Student: How does this 64-residue minibinder sit on its target, a rhodanese domain-containing protein from Bacillales?

Target: MALTFTDLVTKARNSVPGVTSEEARKKINENPETFVIDVQDAKDVGACGLIPSSANISLGMLPIRADLQLPEELRDGRLSDRSRPVLVTCGAGGQAALGAYLLKEMGFTDVAYIDGGTAAWKQAGFEVEEV

Starting design: SEDEKMARKLAPRFRRFMMRVVKKLVPEEKDEAALEAMVDSFEEMWEKHFLAEMKEAKEAKAQQ

Co-folded model of the target and the binder:
Amino acid sequence: MALTFTDLVTKARNSVPGVTSEEARKKINENPETFVIDVQDAKDVGACGLIPSSANISLGMLPIRADLQLPEELRDGRLSDRSRPVLVTCGAGGQAALGAYLLKEMGFTDVAYIDGGTAAWKQAGFEVEEV
Amino acid sequence: SEDEKMARKLAPRFRRFMMRVVKKLVPEEKDEAALEAMVDSFEEMWEKHFLAEMKEAKEAKAQQ
């Protein structure tokens, strides 16, 4: 069987919780410590914009930015606390579920992905920041 | 370059992590060549992003 990105995304969706845009907004409002990560390549973020106060960390770099054993200049300090609630988004594809799964495997204890990505968030009427 | 040397230094670590992830996510896949090909794709994508991000960071710093 040839493995595809879509196969991995499908498996990831079954391994980490997904939330709707409405549920994501509620989680952010109820806990300001919630860290929102957009895993798109930087060049693609402009299509939907960014969820306010979110960080863009590409899927490919996420394992490096979250790696506690690497030098500080390579890591992202906002990822140091594995108990911090994290929501992962992307444009509209399945990248967010895979990103959430990677973080779960790195020891994050409260990780979910936003189903339908930032596109669904925007369609629900929620604010985005222009890039 | 120094960024390319760092990427080569980090690649085995990234590759081991991604192989573990792929095997755990798709435990029914027994074809080692299929597993290796998927991890190769992730490593290539990661290396491209790593080098691009290091270049952008240097350019941003130089413009301060």
């Amino acid at each position: 069987m040839a493995l595809t990105f879509t196969d991995l995304v499908t498996k990831a969706r079954n391994s980490v919780p997904g939330v709707t845009s409405e549920e994501a907004r509620k989680k952010i409002n109820e806990n300001p410590e919630t860290f929102v990560i957009d895993v798109q390549d930087a060049k693609d973020v402009g299509a939907c914009g960014l969820i306010p106060s979110s960080a863009n960390i590409s899927l490919g770099m996420l394992p490096i930015r979250a790696d506690l054993q690497l030098p500080e200049e390579l890591r992202d300090g906002r990822l140091s606390d594995r108990s911090r609630p994290v929501l992962v988004t992307c444009g509209a594809g399945g990248q967010a579920a895979l990103g959430a799964y990677l973080l779960k495997e790195m020891g994050f204890t409260d990780v979910a992905y936003i189903d339908g990505g930032t596109a669904a968030w925007k369609q629900a009427g929620f604010e985005v920041e222009e890039v | 370059s120094e960024d390319e040397k760092m990427a080569r230094k980090l690649a085995p670590r990234f590759r081991r992590f991604m192989m573990r992830v792929v095997k755990k996510l798709v435990p029914e896949e027994k074809d080692e060549a299929a597993l290796e090909a998927m991890v190769d794709s992730f490593e290539e994508m990661w290396e491209k992003h790593f080098l691009a991000e290091m270049k952008e960071a240097k350019e941003a710093k130089a413009q301060q």

Tutor: The structures and binding effects we discuss are all computed, not observed. The binder uses two helices and the loop between them. In helix 1, F14, F17, M18, V21 and L25 cover a largely nonpolar surface that includes target P63, L102, Y101 and L8. The loop passes target L3 and K11, and helix 2 runs from target L3 toward M61 and R65.

Student: Taking that as the working design, is binding preserved in the F50I mutant?

Tutor: No, predicted binding is greatly reduced. Binder F50, in helix 2, rests against target M61 and L74, while isoleucine reaches only M61. The shorter, branched side chain probably covers this patch less well than a flat ring.

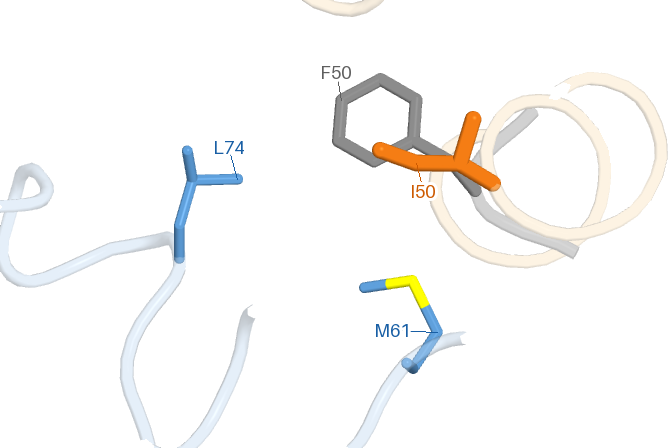
F50I beside target M61 and L74, with the old side chain in gray, the new one in orange and target residues in blue. Only one of the repeated predictions is pictured each time, with dashes for its possible hydrogen bonds; only those that persist from model to model count as bonds in the text.

Student: Does L10I/E28L bind better or worse than the working design?

Tutor: Worse, by prediction. Binder position 10, in helix 1, touches target L70 either way. In the loop, leucine gives up the salt bridge from E28 to target K11 and finds no lasting partner, although binder F17 gains contact with target E105. The lost charge pair is a plausible cause, but the two changes cannot be separated.

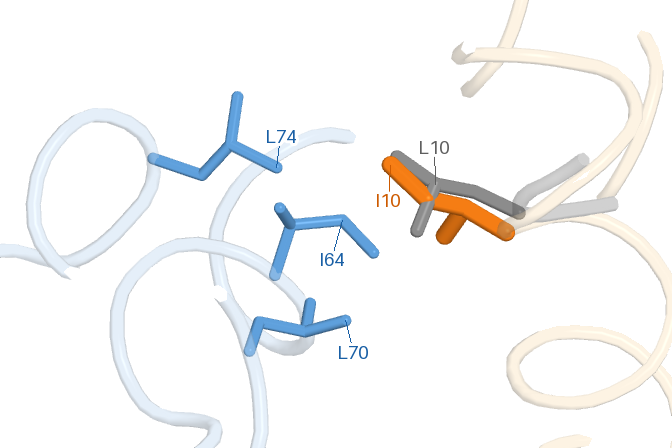
L10I with target I64, L70 and L74.

Student: Where does K24H/E29F belong: stronger binder, weaker binder or no change?

Tutor: A much weaker binder, as modelled. In helix 1, histidine replaces the salt bridge between binder K24 and target E105 with a hydrogen bond. In the loop, phenylalanine keeps the contact with target L3 and adds M1, while binder F42 loses target L98. This pair alone cannot tell us which change does the damage.

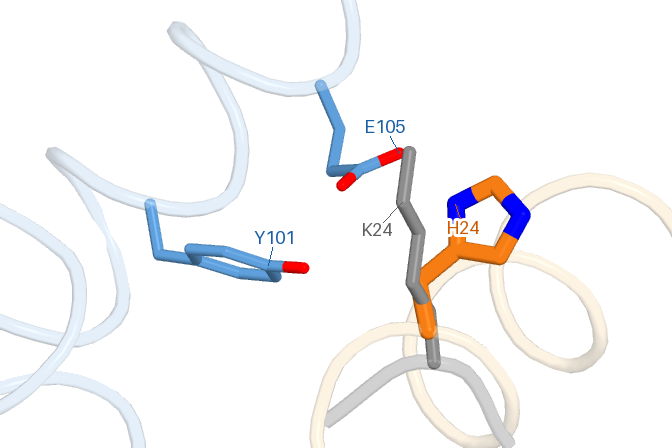
K24H with target Y101 and E105.

Student: Would swapping the working design for E29F alone be an improvement?

Tutor: No, it is a large predicted setback, even with K24 intact. The ring again touches target M1 and L3, but in helix 2, binder F42 loses target L98 and binder W46 loses target G60. Bulk in the loop may shift that helix, so a local gain can cost contacts farther away.

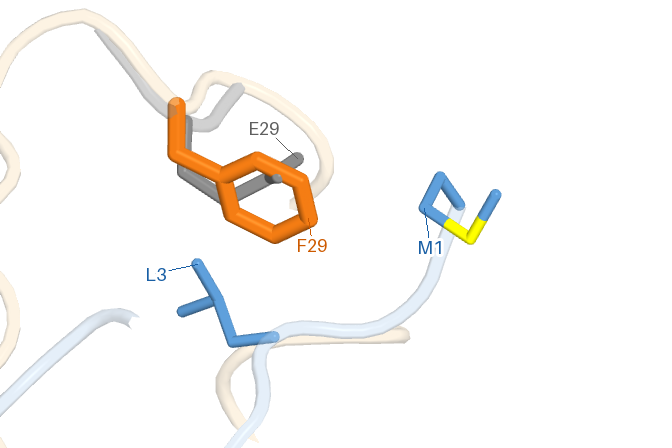
E29F with target M1 and L3.

Student: What is the verdict on V21F/E53V: tighter, looser or the same?

Tutor: Far looser, the prediction says. Binder V21, in helix 1, nestles among target Y101, L102 and E105. Binder E53, in helix 2, hydrogen-bonds to target S58, touches M61 and forms a salt bridge with R65. The mutant cannot be placed reliably, so crowding by the ring and loss of those polar bonds are only possible explanations.

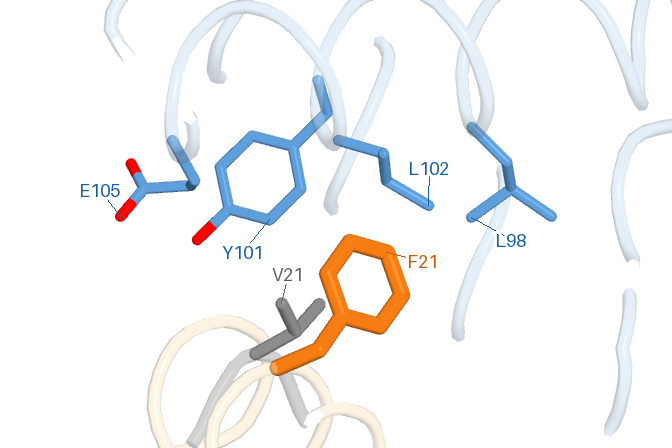
V21F with target L98, Y101, L102 and E105.

Student: Is binding preserved with V21I?

Tutor: Yes, it is predicted to be essentially preserved. Isoleucine meets target Y101, L102 and E105 just as valine does. The site seems to accept an extra carbon without rewarding it, so the working design keeps valine.

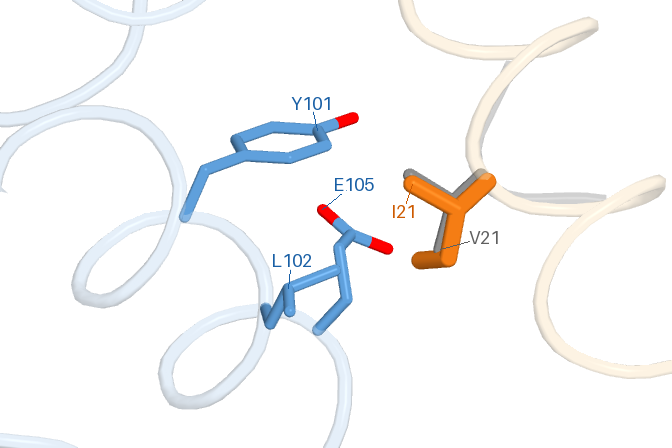
V21I with target Y101, L102 and E105.

Student: Tell me whether L25K/F42W leaves binding better or worse.

Tutor: Much worse, as computed. Binder L25, at the end of helix 1, lies against target L8, K11 and Y101, and binder F42, in helix 2, against target L8 and L98. No dependable arrangement emerges for the mutant. Either a charge or a larger ring could disturb this mostly nonpolar region.

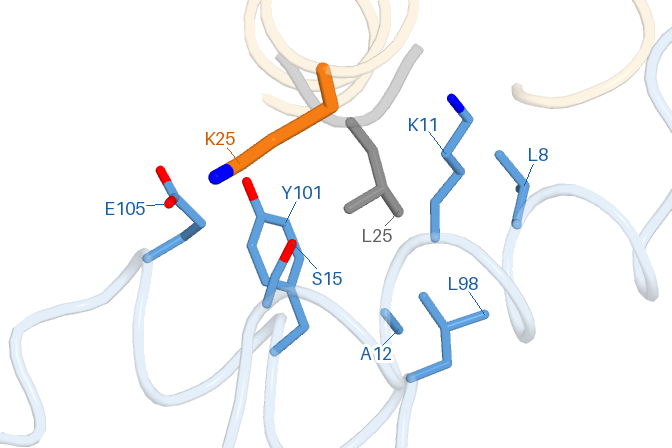
L25K, laid onto the earlier design's pose, with target residues including L8, K11 and Y101.

Student: How would you sort F42Y: stronger, weaker or unchanged?

Tutor: Weaker, by prediction. Tyrosine hydrogen-bonds to the backbone of target L59 but gives up phenylalanine's contacts with target L8 and L98. Binder L25 also loses target L8, and binder W46 loses target G60. Satisfying the hydroxyl apparently costs more in packing than the new bond returns.

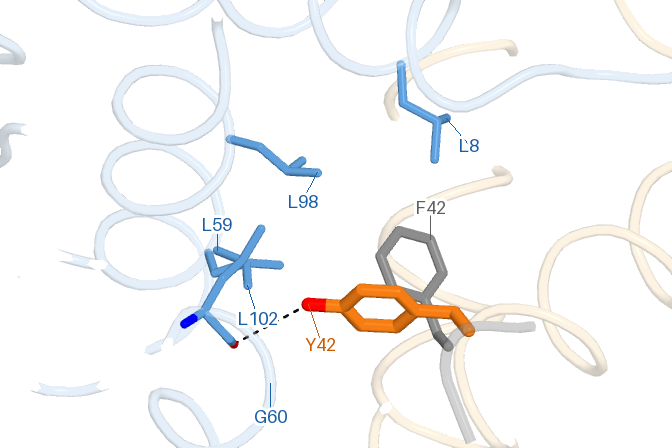
F42Y with target L8, L59, G60, L98 and L102.

Student: Would adopting A33E improve the working design?

Tutor: No, it is expected to be a sideways move. Neither residue at this helix 2 position stays in touch with the target. Binder M45 picks up target L59, to no evident benefit. The working design is still the starting sequence.

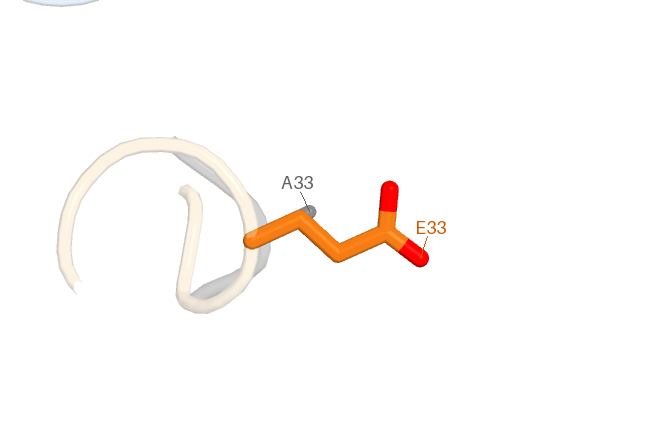
A33E, with no target residue near enough to be drawn.

Student: Is E29Q/M38I tighter, looser or the same?

Tutor: Tighter, as modelled, and both changes enter the working design. In the loop, glutamine keeps the contact with target L3 and adds a hydrogen bond to the backbone of target M1. In helix 2, isoleucine touches target L3, T4 and L8, as methionine does. An amide can donate a hydrogen bond where charged glutamate cannot, and isoleucine is less flexible than methionine. Either could help, and neither can take the credit alone.

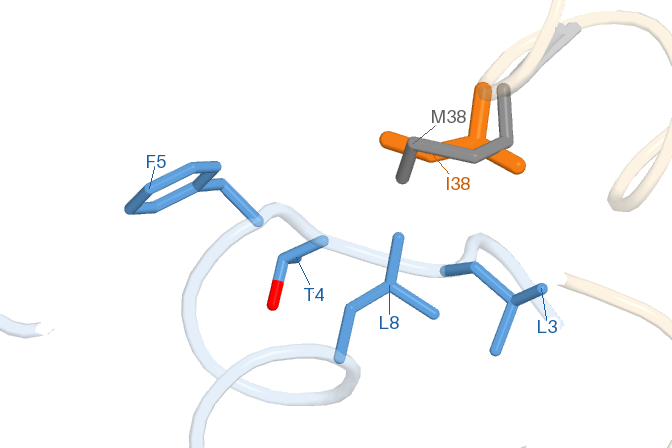
M38I with target L3, T4, F5 and L8.

Student: Does binding hold up when K5R is added?

Tutor: Yes, predicted binding is about the same. Binder position 5, early in helix 1, has no persistent target contact with either side chain, and the positive charge is retained. Lysine stays.

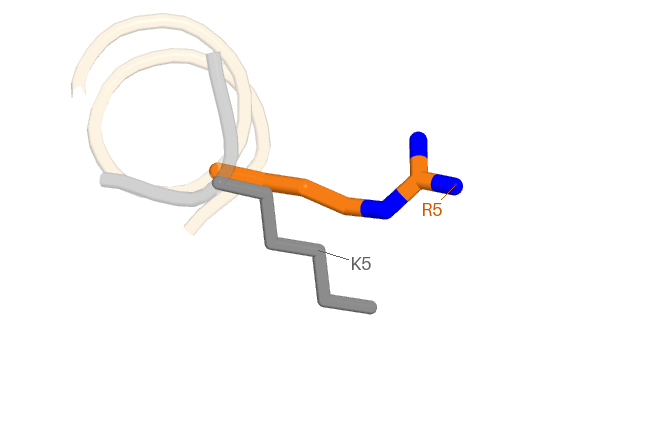
K5R, with no target residue close enough to show.

Student: Is L25F better or worse than the working design?

Tutor: Far worse, according to the prediction. Binder L25 fits against target L8, K11 and Y101, whereas the phenylalanine mutant has no trustworthy placement on the target. As this is a single change, it suggests that being nonpolar is not enough here, and that size and shape matter too.

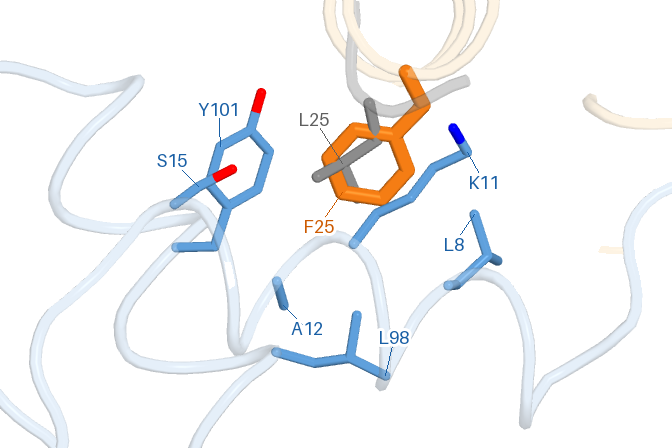
L25F with target L8, K11, A12, S15, L98 and Y101.

Student: Which bin does W46F go in: stronger, weaker or no change?

Tutor: Stronger, as computed, so it joins the working design. Before the change, binder W46 in helix 2 touches target G60, M61 and I64; phenylalanine keeps M61 and I64. The smaller ring may settle more easily there, though the contacts themselves do not explain the gain.

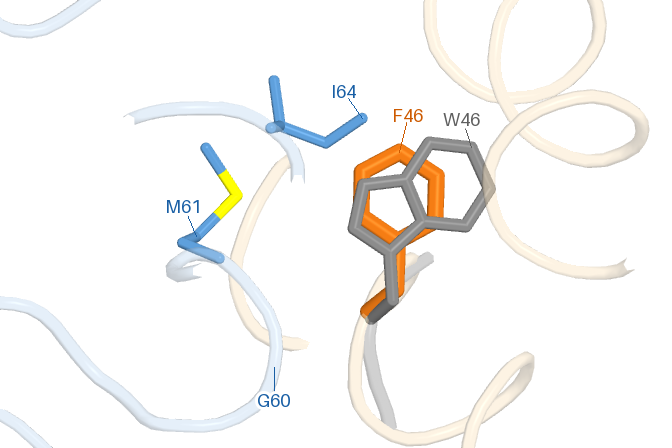
W46F with target G60, M61 and I64.

Student: Would switching to F14W/F17V be an improvement?

Tutor: No, a major setback is predicted. Both positions are in helix 1. Tryptophan keeps target P63 and I64 and adds a hydrogen bond to the backbone of G60, but valine retains only target M106, losing P63 and L102. Binder M18 shifts from target L102 to P63, while binder F42 and M45 lose target L98 and G60, respectively. Enlarging one side chain while shrinking its neighbor seems to unsettle both helices, though the blame cannot be divided.

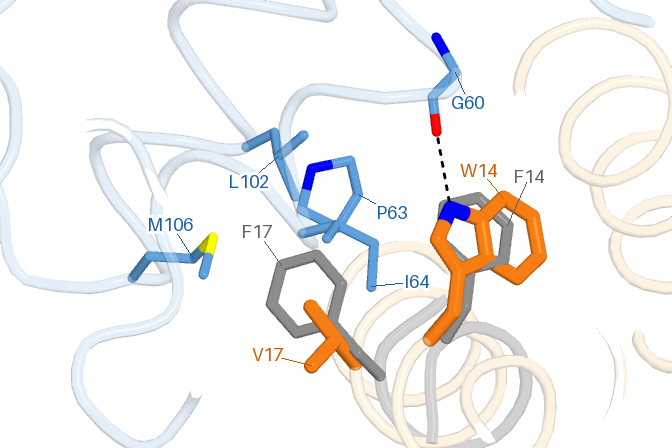
F14W/F17V with target G60, P63, I64, L102 and M106.

Student: And your verdict on H49N: tighter, looser or the same?

Tutor: Tighter, by prediction, and it is carried forward. In helix 2, both histidine and asparagine hydrogen-bond to target D41, S58 and the backbone of G60. Asparagine no longer presses against D41, and binder F14 loses target I64. With no added contact to explain the gain, one possibility is that the compact amide makes those bonds with less strain.

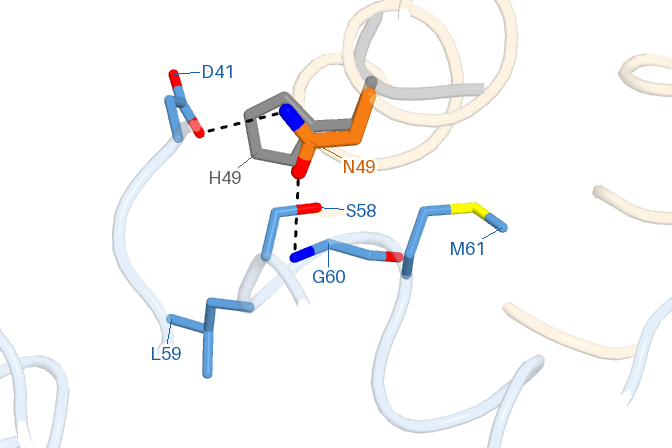
H49N with target D41, S58, L59, G60 and M61.

Student: Is binding preserved in the D3S mutant?

Tutor: Yes, essentially preserved in the prediction. Binder position 3 lies near the start of helix 1, where neither aspartate nor serine engages the target consistently. The working design keeps aspartate.

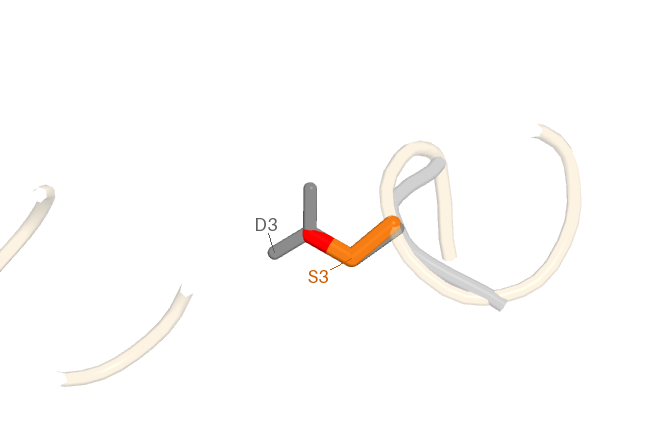
D3S, with no target residue within drawing range.

Student: Which design comes out best overall?

Tutor: The one carrying E29Q/M38I/W46F/H49N. It is predicted to bind far better than the starting design, and its interface is modelled with confidence.

Final design: SEDEKMARKLAPRFRRFMMRVVKKLVPEQKDEAALEAIVDSFEEMFEKNFLAEMKEAKEAKAQQ

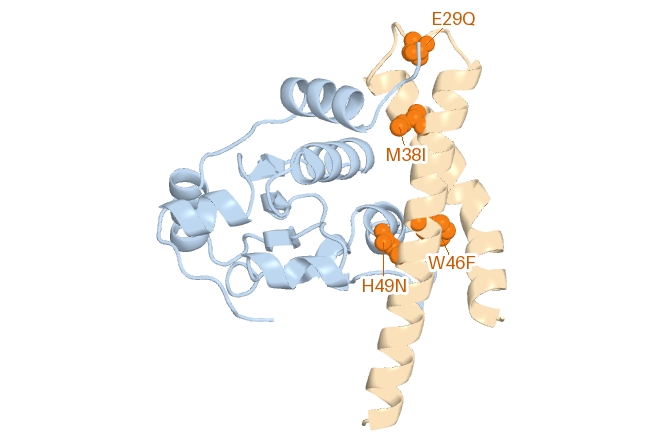
The whole final complex, with the target in pale blue, the binder in pale orange and the side chains that differ from the start as orange spheres.

Student: So what does this target want from a binder?

Tutor: The predictions favor a closely fitted nonpolar core. Binder F14, F17, M18 and V21 cover the region around target P63 and L102, with valine or isoleucine acceptable at 21. Around target L8, they favor leucine at binder position 25 and phenylalanine at 42, along with the combination of glutamine at 29 and isoleucine at 38 near target L3. Beside target M61, they favor phenylalanine at both 46 and 50.

Around that core, they favor a small amide at binder position 49, facing target D41, S58 and G60. The best design also keeps salt bridges from binder R13, K24, E28 and E53 to target D67, E105, K11 and R65, respectively, though none is tested alone.

The predictions argue against phenylalanine at binder position 25 or 29, tyrosine at 42, isoleucine at 50 and the F14W/F17V pair. Changes away from the interface, at 3, 5 and 33, make little difference, and a new contact is a poor trade when existing packing is lost to make it.